The target is an iron-dependent repressor from Natrialbaceae, possibly a single domain of it: MTSRLPDDATAAADVADGERTISLSEGRYLCGLLQLTLAGEPPVGTTELAAHLGVSAASVTETIDGFERRGLVAHEPYCGAELTERGESAAREFRWRQCTVQQFFEHTSGVQLRDDQAYRIGRLLSEADVRALCEFDDQPCLGRCEETSVDGCHVLAT

The starting design is a 63-residue minibinder: HESEEEKEREEIIRKMRIAMKYFKLIIELLGSDGDPDDFELLAELKRVFDKIVKELEKLIEEN

Predicted complex (target, then binder):
Amino acid sequence: MTSRLPDDATAAADVADGERTISLSEGRYLCGLLQLTLAGEPPVGTTELAAHLGVSAASVTETIDGFERRGLVAHEPYCGAELTERGESAAREFRWRQCTVQQFFEHTSGVQLRDDQAYRIGRLLSEADVRALCEFDDQPCLGRCEETSVDGCHVLAT
Amino acid sequence: HESEEEKEREEIIRKMRIAMKYFKLIIELLGSDGDPDDFELLAELKRVFDKIVKELEKLIEEN
Repeated sequence: MTSRLPDDATAAADVADGERTISLSEGRYLCGLLQLTLAGEPPVGTTELAAHLGVSAASVTETIDGFERRGLVAHEPYCGAELTERGESAAREFRWRQCTVQQFFEHTSGVQLRDDQAYRIGRLLSEADVRALCEFDDQPCLGRCEETSVDGCHVLAT
Repeated sequence: HESEEEKEREEIIRKMRIAMKYFKLIIELLGSDGDPDDFELLAELKRVFDKIVKELEKLIEEN
């Protein structure tokens, strides 16, 4: 029996097509996978992801197995994990939210958010609010980060 | 004429209102989490919010 609710407030904003909501914690794994993929190439090793996120290898394995069952990750034992199209789409939406928030604060006040702070704020805002922040900055956003370079989103290349 | 300068002033006011709205919203969201790692950020955001409010009040008073 489970009574799992998304992390709040609004952390479970519409991020995955036709599936259960992706928790705040789960989204960090997907964003980490995207970043490591863009910085190198898939598949991303379990140890590499664990080091990137500051979590145990056991936690990574458990989370990745869950993602595989949900169609967000393709996992090859001993080789690592690769985002599926659905997993990549979710990660790119989360990065779009994060990037938009970072730019908003930088441009309005010079406040430089840490990546984890910007990620969390981006997940807390509704999609409509994130789009409004994009309009504030005159950014041509489409609801997902479309970067394909090693740096990913230029604001998020840390 | 008033058109060029007044348009610029009105655009600044519009942008400041939007910034105020989202600073306030985000301060409320972060404050409800109560995460100690956010305390310094919250203080900074509140300080910036207060500054924006004061600047907006001055612009409105100048007409």

The site is mostly helical. Target Phe104, Phe105, Ile121, Leu124, Leu133 and Phe136 form a hydrophobic surface, with charges at target Arg120 and Asp129. The binder's first helix covers much of it with Ile18, Tyr22, Phe23, Ile26, Leu29 and Leu30, and its second helix adds Asp38, Leu41, Leu45 and Val48. Below, residues belong to the binder unless marked as the target's. All structures and effects come from computation, and none is measured experimentally.

## Trial 1: Phe23Ser, Leu45Val

Phe23Ser with Leu45Val is predicted to be harmless but no improvement, so the starting design remains the current lead. Phe23 lies against target Phe104 and Phe105, whereas serine only grazes the former. Val45 still reaches target Phe105. Elsewhere, Tyr22 loses its hydrogen bond to target Asp129, while Ala19 settles against target Phe104 and Thr108 and Asp33 pairs with target Arg120. Gains may offset losses.

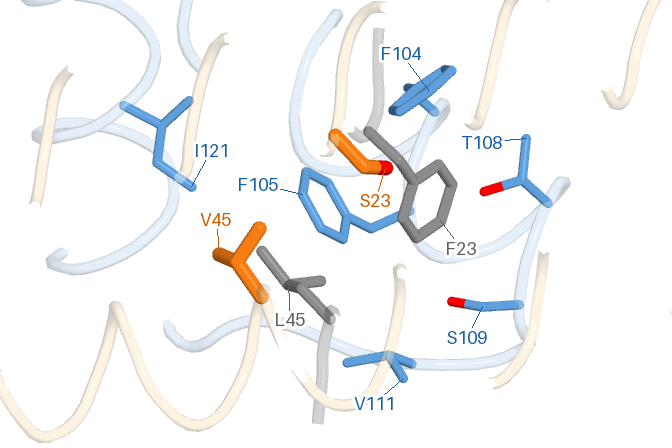
Phe23Ser and Leu45Val, with old side chains gray, new ones orange, and target residues including Phe104 and Phe105 blue. These views use one predicted model apiece and draw its polar contacts as dashes; the discussion ignores those that don't recur across predictions.

## Trial 2: Ala19Ile, Leu45Lys

With Ala19Ile and Leu45Lys, the modelled interaction gets much weaker, and no reliable binding arrangement emerges. Ala19 sits just within reach of target Phe104, Thr108 and Phe136, where isoleucine may not fit. Lysine puts a charge where Leu45 meets target Phe105. Either could be responsible.

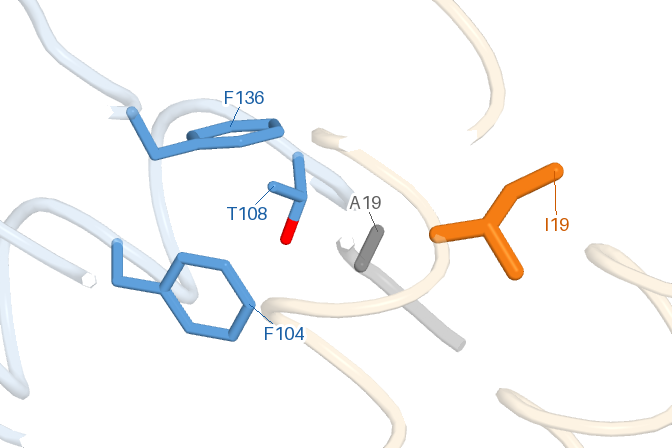
Ala19Ile, overlaid on the earlier pose, near target Phe104, Thr108 and Phe136.

## Trial 3: Lys21Ala, Tyr22Trp

Lys21Ala and Tyr22Trp, both in the first helix, are predicted to be helpful together, and this variant becomes the current lead. Trp22 keeps tyrosine's packing against target Phe104, Asp129, Ala132 and Leu133, loses the hydrogen bond to target Asp129, and reaches target Pro6. Lys21 has no lasting contact, and Ala21 only brushes target Leu5. The broader aromatic ring is the likelier source of the gain, although neither substitution is tested alone.

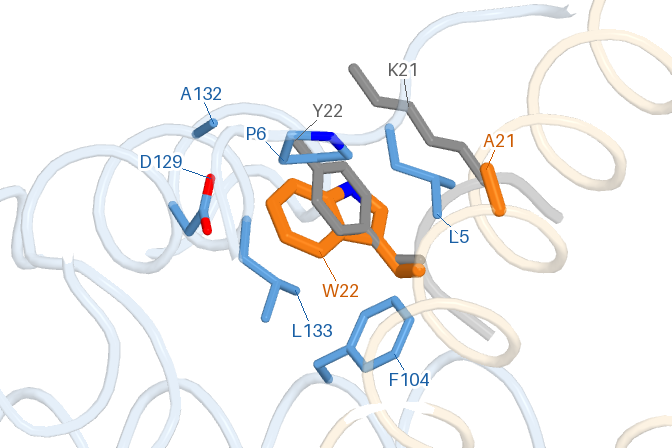
Tyr22Trp and Lys21Ala among target Leu5, Pro6, Phe104, Asp129 and Leu133.

## Trial 4: Phe23Pro, Leu30Val, Val48Ala

Combining Phe23Pro, Leu30Val and Val48Ala is predicted to be very harmful, leaving the binder's placement uncertain. Proline removes the ring lying against target Phe104 and Phe105 and, lacking a backbone amide hydrogen, probably disrupts the first helix. The other substitutions shorten the side chains that meet target Leu124 and Val111.

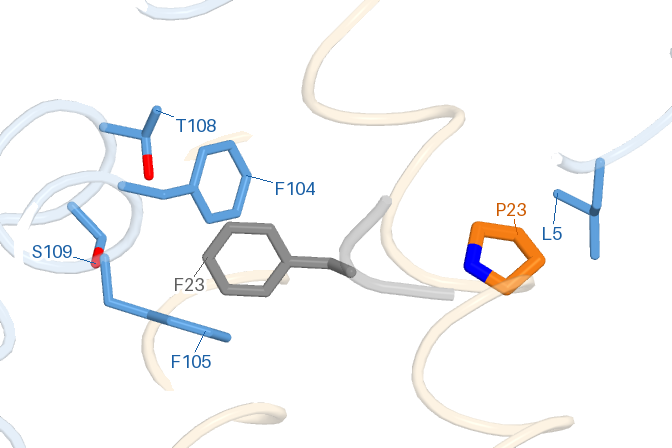
Phe23Pro, overlaid on the earlier pose, beside target Phe104 and Phe105.

## Trial 5: Leu25Met, Leu41Ile, Glu44Gln

Leu25Met, Leu41Ile and Glu44Gln make the modelled interaction much weaker. Position 25 moves from target Pro6 to target Asp129. In the second helix, Ile41 loses leucine's hold on target Gln117 and Ile121, and Gln44 loses a faint contact with target Val111. Isoleucine is as hydrophobic as leucine but branches nearer the backbone, so shape may matter at position 41.

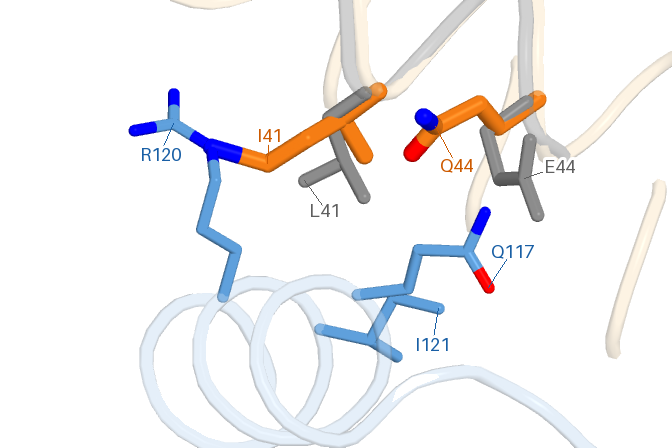
Leu41Ile and Glu44Gln near target Gln117 and Ile121, with the old binder overlaid on the new pose.

## Trial 6: Ile18Val, Ala21Pro, Leu45Ala

The set Ile18Val, Ala21Pro and Leu45Ala is predicted to be very harmful, and it yields no dependable complex. Ile18 and Leu45 cover target Phe136 and Phe105 respectively, and smaller side chains would cover less. Proline may also distort the helix immediately before Trp22.

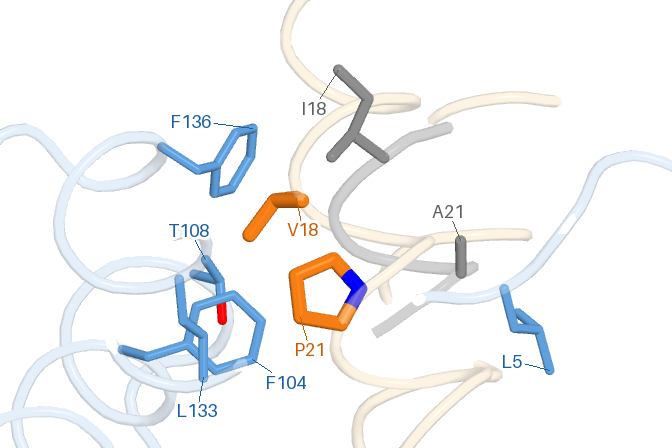
Ile18Val and Ala21Pro, overlaid on the earlier pose, near target Leu5 and Phe136.

## Trial 7: Leu25Phe, Ile26Val

After Leu25Phe and Ile26Val, the modelled interaction gets weaker. Position 25 exchanges target Pro6 for target Leu125. Val26, one carbon smaller than isoleucine, keeps target Ile121 but no longer reaches target Phe105, a plausible cause of the decline.

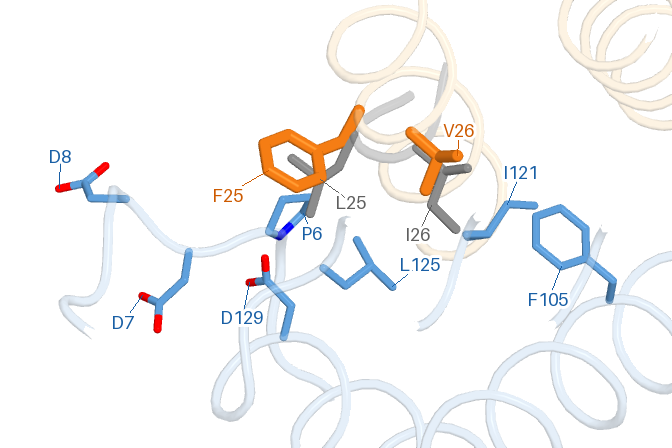
Leu25Phe and Ile26Val with target Pro6, Phe105, Ile121 and Leu125.

## Trial 8: Phe23Leu, Asp37Val, Glu44Asp

Phe23Leu, Asp37Val and Glu44Asp weaken the modelled interaction greatly. Leu23 retains both target Phe104 and Phe105, while Asp44 gives up a marginal contact with target Val111. Valine removes Asp37's salt bridge to target Arg120, and Asp38's bridge disappears too. Lost charge pairing may be the main cost, despite a new contact between Asp33 and target Leu124.

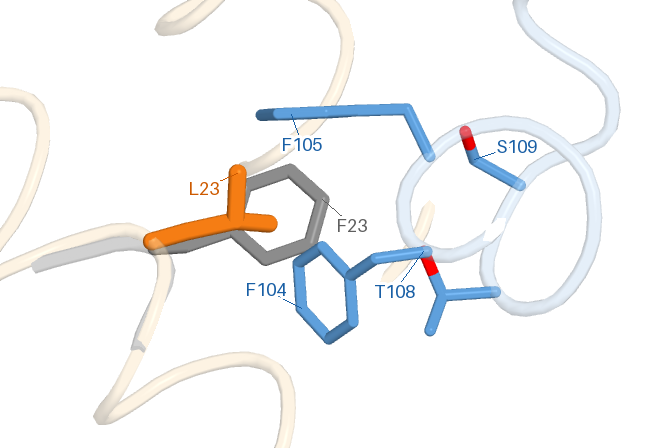
Phe23Leu beside target Phe104, Phe105, Thr108 and Ser109.

## Trial 9: Leu41Val, Leu45Arg

Leu41Val plus Leu45Arg is predicted to be very harmful, and the binder cannot be placed reliably. The two leucines give the second helix a nonpolar face against target Gln117, Ile121 and Phe105. Valine has less reach, and arginine's charge would be costly to bury there.

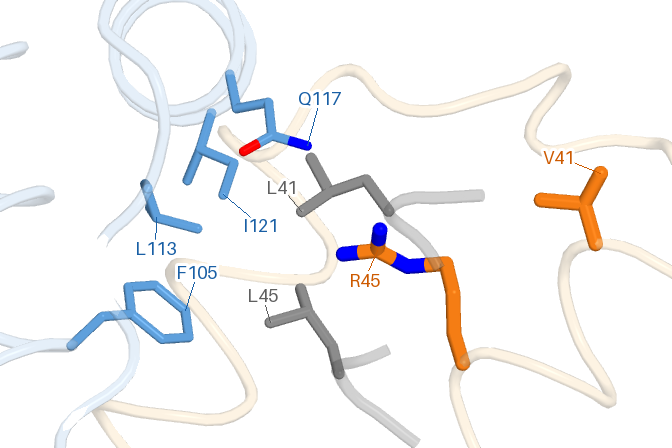
Leu41Val and Leu45Arg, overlaid on the earlier pose, near target Phe105, Gln117 and Ile121.

## Trial 10: Ala21Leu, Leu45Arg

When Ala21Leu accompanies Leu45Arg, the modelled interaction again gets much weaker, with no settled arrangement. Ala21 only skims target Leu5, whereas Leu45 rests on target Phe105. Every variant with a positive charge at position 45 fares badly, which suggests that this spot needs a nonpolar side chain.

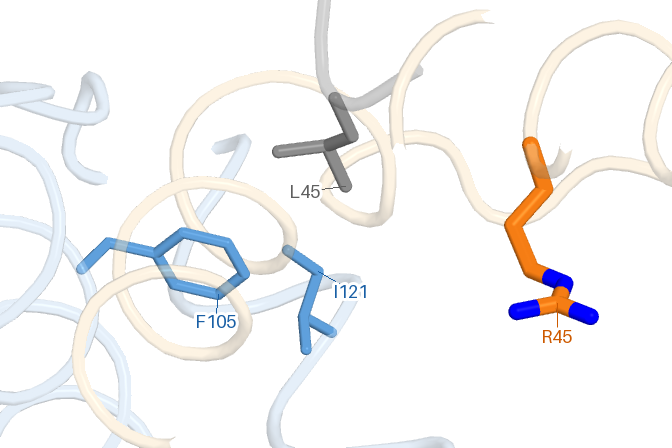
Leu45Arg, overlaid on the earlier pose, beside target Phe105 and Ile121.

## Trial 11: Leu25Ile, Ile26Ala, Asp37Lys

Together, Leu25Ile, Ile26Ala and Asp37Lys are predicted to be very harmful. No trustworthy complex results, so only the old contacts offer clues. Alanine removes most of the side chain touching target Phe105 and Ile121, and lysine turns a partner of target Arg120 into a like charge. The change beside target Pro6, at position 25, is chemically milder.

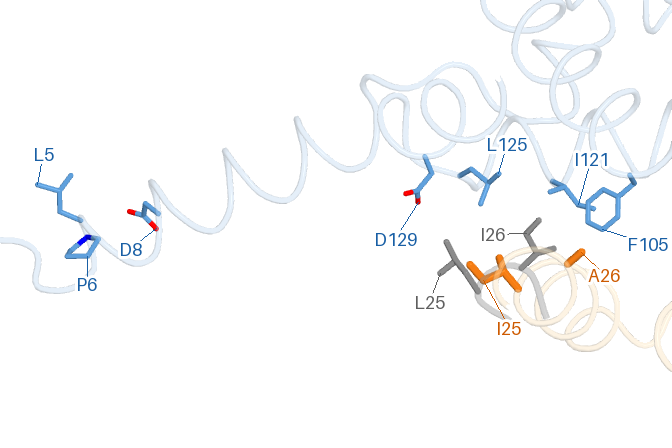
Ile26Ala and Leu25Ile with target Pro6, Phe105 and Ile121.

## Trial 12: Ala19Leu, Leu29Val

Ala19Leu and Leu29Val leave the modelled interaction much weaker and its geometry unresolved. In the current lead, Ala19 already fits against target Phe104 and Phe136, so leucine may crowd them. Valine may also fall short of Leu29's partner, target Leu124.

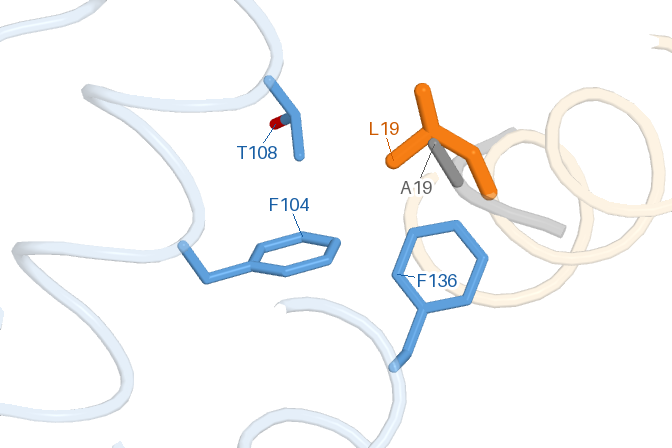
Ala19Leu facing target Phe104, Thr108 and Phe136.

## Trial 13: Ala19Phe, Ala21Glu, Leu29Met

Introducing Ala19Phe, Ala21Glu and Leu29Met is predicted to be very harmful, with no clear binding mode. Another bulky residue at position 19 supports the idea that space beside target Phe104 and Phe136 is tight. The new charge near target Leu5 and the more flexible chain at target Leu124 could also contribute.

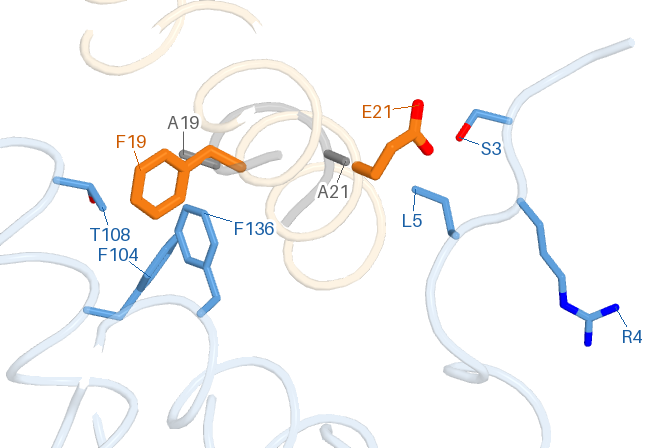
Ala19Phe and Ala21Glu, overlaid on the earlier pose, near target Leu5, Phe104 and Phe136.

## Trial 14: Asp38Arg, Leu41Trp

With Asp38Arg and Leu41Trp, the modelled interaction gets far weaker, and the binder's position is undetermined. Asp38 forms a salt bridge with target Arg120, which arginine would probably repel. Tryptophan may be too large for Leu41's place against target Gln117 and Ile121.

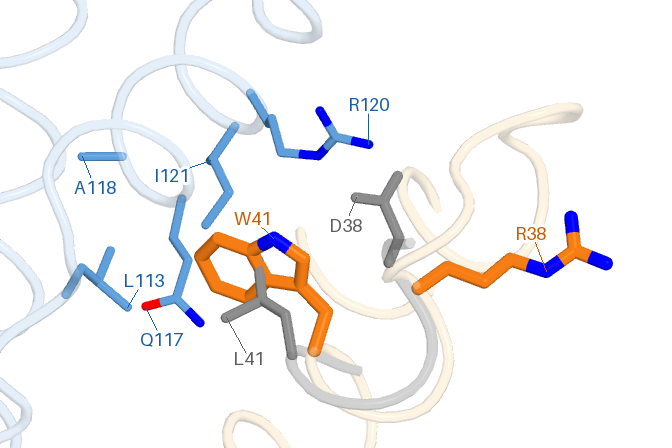
Leu41Trp and Asp38Arg, overlaid on the earlier pose, near target Gln117, Arg120 and Ile121.

## Trial 15: Lys15His, Leu29Phe, Asp35Ser

Lys15His, Leu29Phe and Asp35Ser are predicted to be very harmful as a group, giving no reliable complex. The first two put rigid rings at the contacts with target Phe136 and Leu124. Serine removes the charge through which Asp35, in the loop between the helices, pairs with target Arg120. Their effects cannot be separated.

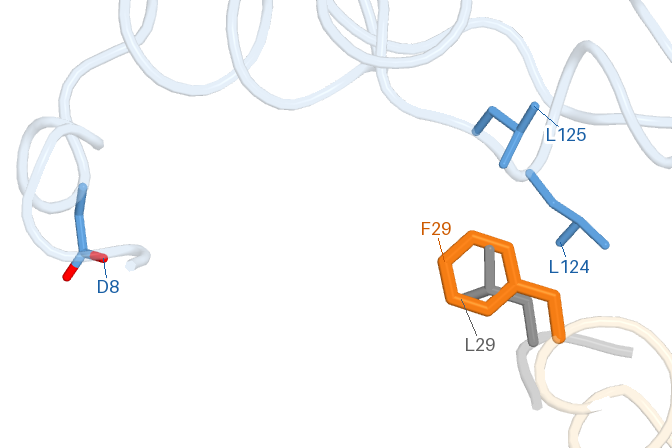
Leu29Phe near target Asp8, Leu124 and Leu125.

## Trial 16: Ala21Ile, Asp35Val

Ala21Ile with Asp35Val makes the modelled interaction much weaker, and the binder shifts on the target. Ile21 loses alanine's light touch on target Leu5. Val35 lies against target Leu124 instead of pairing with target Arg120, and this hydrophobic contact may be a poor exchange for the salt bridge.

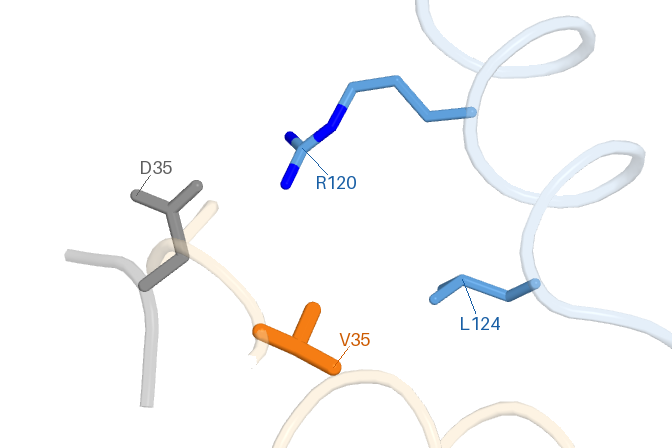
Asp35Val near target Arg120 and Leu124, with the old binder overlaid on the new pose.

## Trial 17: Phe23Asn, Leu29Trp, Asp35Asn

The combination of Phe23Asn, Leu29Trp and Asp35Asn is predicted to be very harmful, and no convincing placement emerges. Asn23 puts a polar group by target Phe104 and Phe105, but serine is tolerated there in trial 1, so polarity alone is a doubtful explanation. Added bulk at target Leu124 and the loss of a charged partner for target Arg120 may matter more.

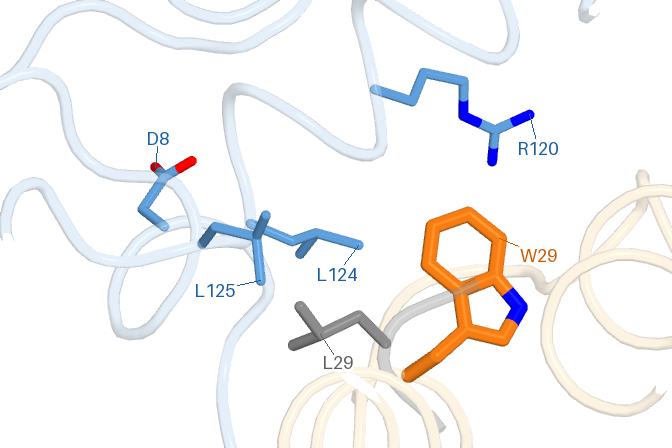
Leu29Trp near target Arg120, Leu124 and Leu125.

## Trial 18: Lys15Arg, Leu25Lys, Ile52Met

With Lys15Arg, Leu25Lys and Ile52Met, the modelled interaction gets stronger, and this variant becomes the current lead. Arg15 keeps the packing against target Phe136 and adds a hydrogen bond to its backbone. Lys25 trades leucine's contact with target Pro6 for a salt bridge to target Asp129, and Phe23 now also meets target Ser109. Position 52 has no lasting target contact before or after, so the new polar links are the likeliest explanation, though neither is isolated.

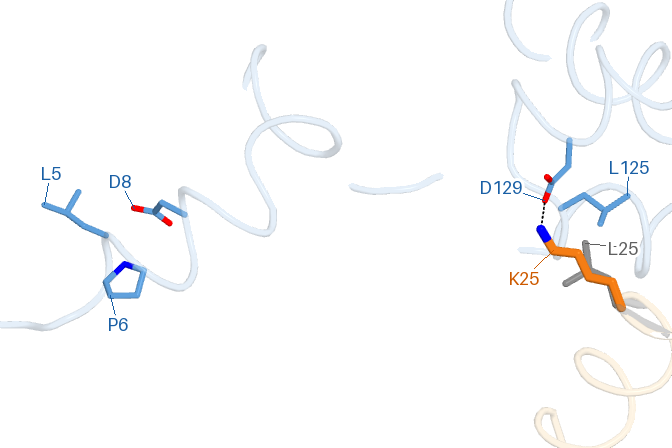
Leu25Lys with target Pro6, Leu125 and Asp129.

## The final design

The best design overall carries Lys15Arg, Lys21Ala, Tyr22Trp, Leu25Lys and Ile52Met, and its modelled interaction is much stronger than the starting design's: HESEEEKEREEIIRRMRIAMAWFKKIIELLGSDGDPDDFELLAELKRVFDKMVKELEKLIEEN

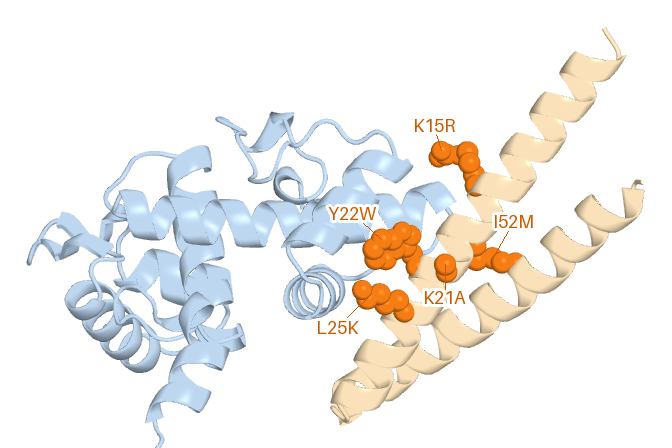
The final complex, with the target pale blue, the binder pale orange, and side chains that differ from the start as orange spheres.

## What this target wants from a binder

The predictions favor a closely fitted hydrophobic face bordered by complementary charges. On the first helix, this means Trp22 against target Phe104, Ala132 and Leu133, Ile18 and a small Ala19 by target Phe136, Ile26 spanning target Phe105 and Ile121, and Leu29 and Leu30 at target Leu124. Phe23 covers target Phe104 and Phe105, though it may be dispensable. On the second helix, they favor Leu41 at target Gln117 and Ile121, and a nonpolar residue such as leucine or valine at position 45.

Around that face, the preferred pairings are Arg15 with the backbone of target Phe136, Lys25 with target Asp129, and aspartates at positions 35, 37 and 38 near target Arg120, with Asp38 making the bridge in the final model.

The predictions disfavor bulk at position 19, positive charge at 45, shortening at 26, reshaping Leu29 or Leu41, proline in the first helix, and removal of those aspartates. Because every trial combines substitutions, each single-position preference remains an inference.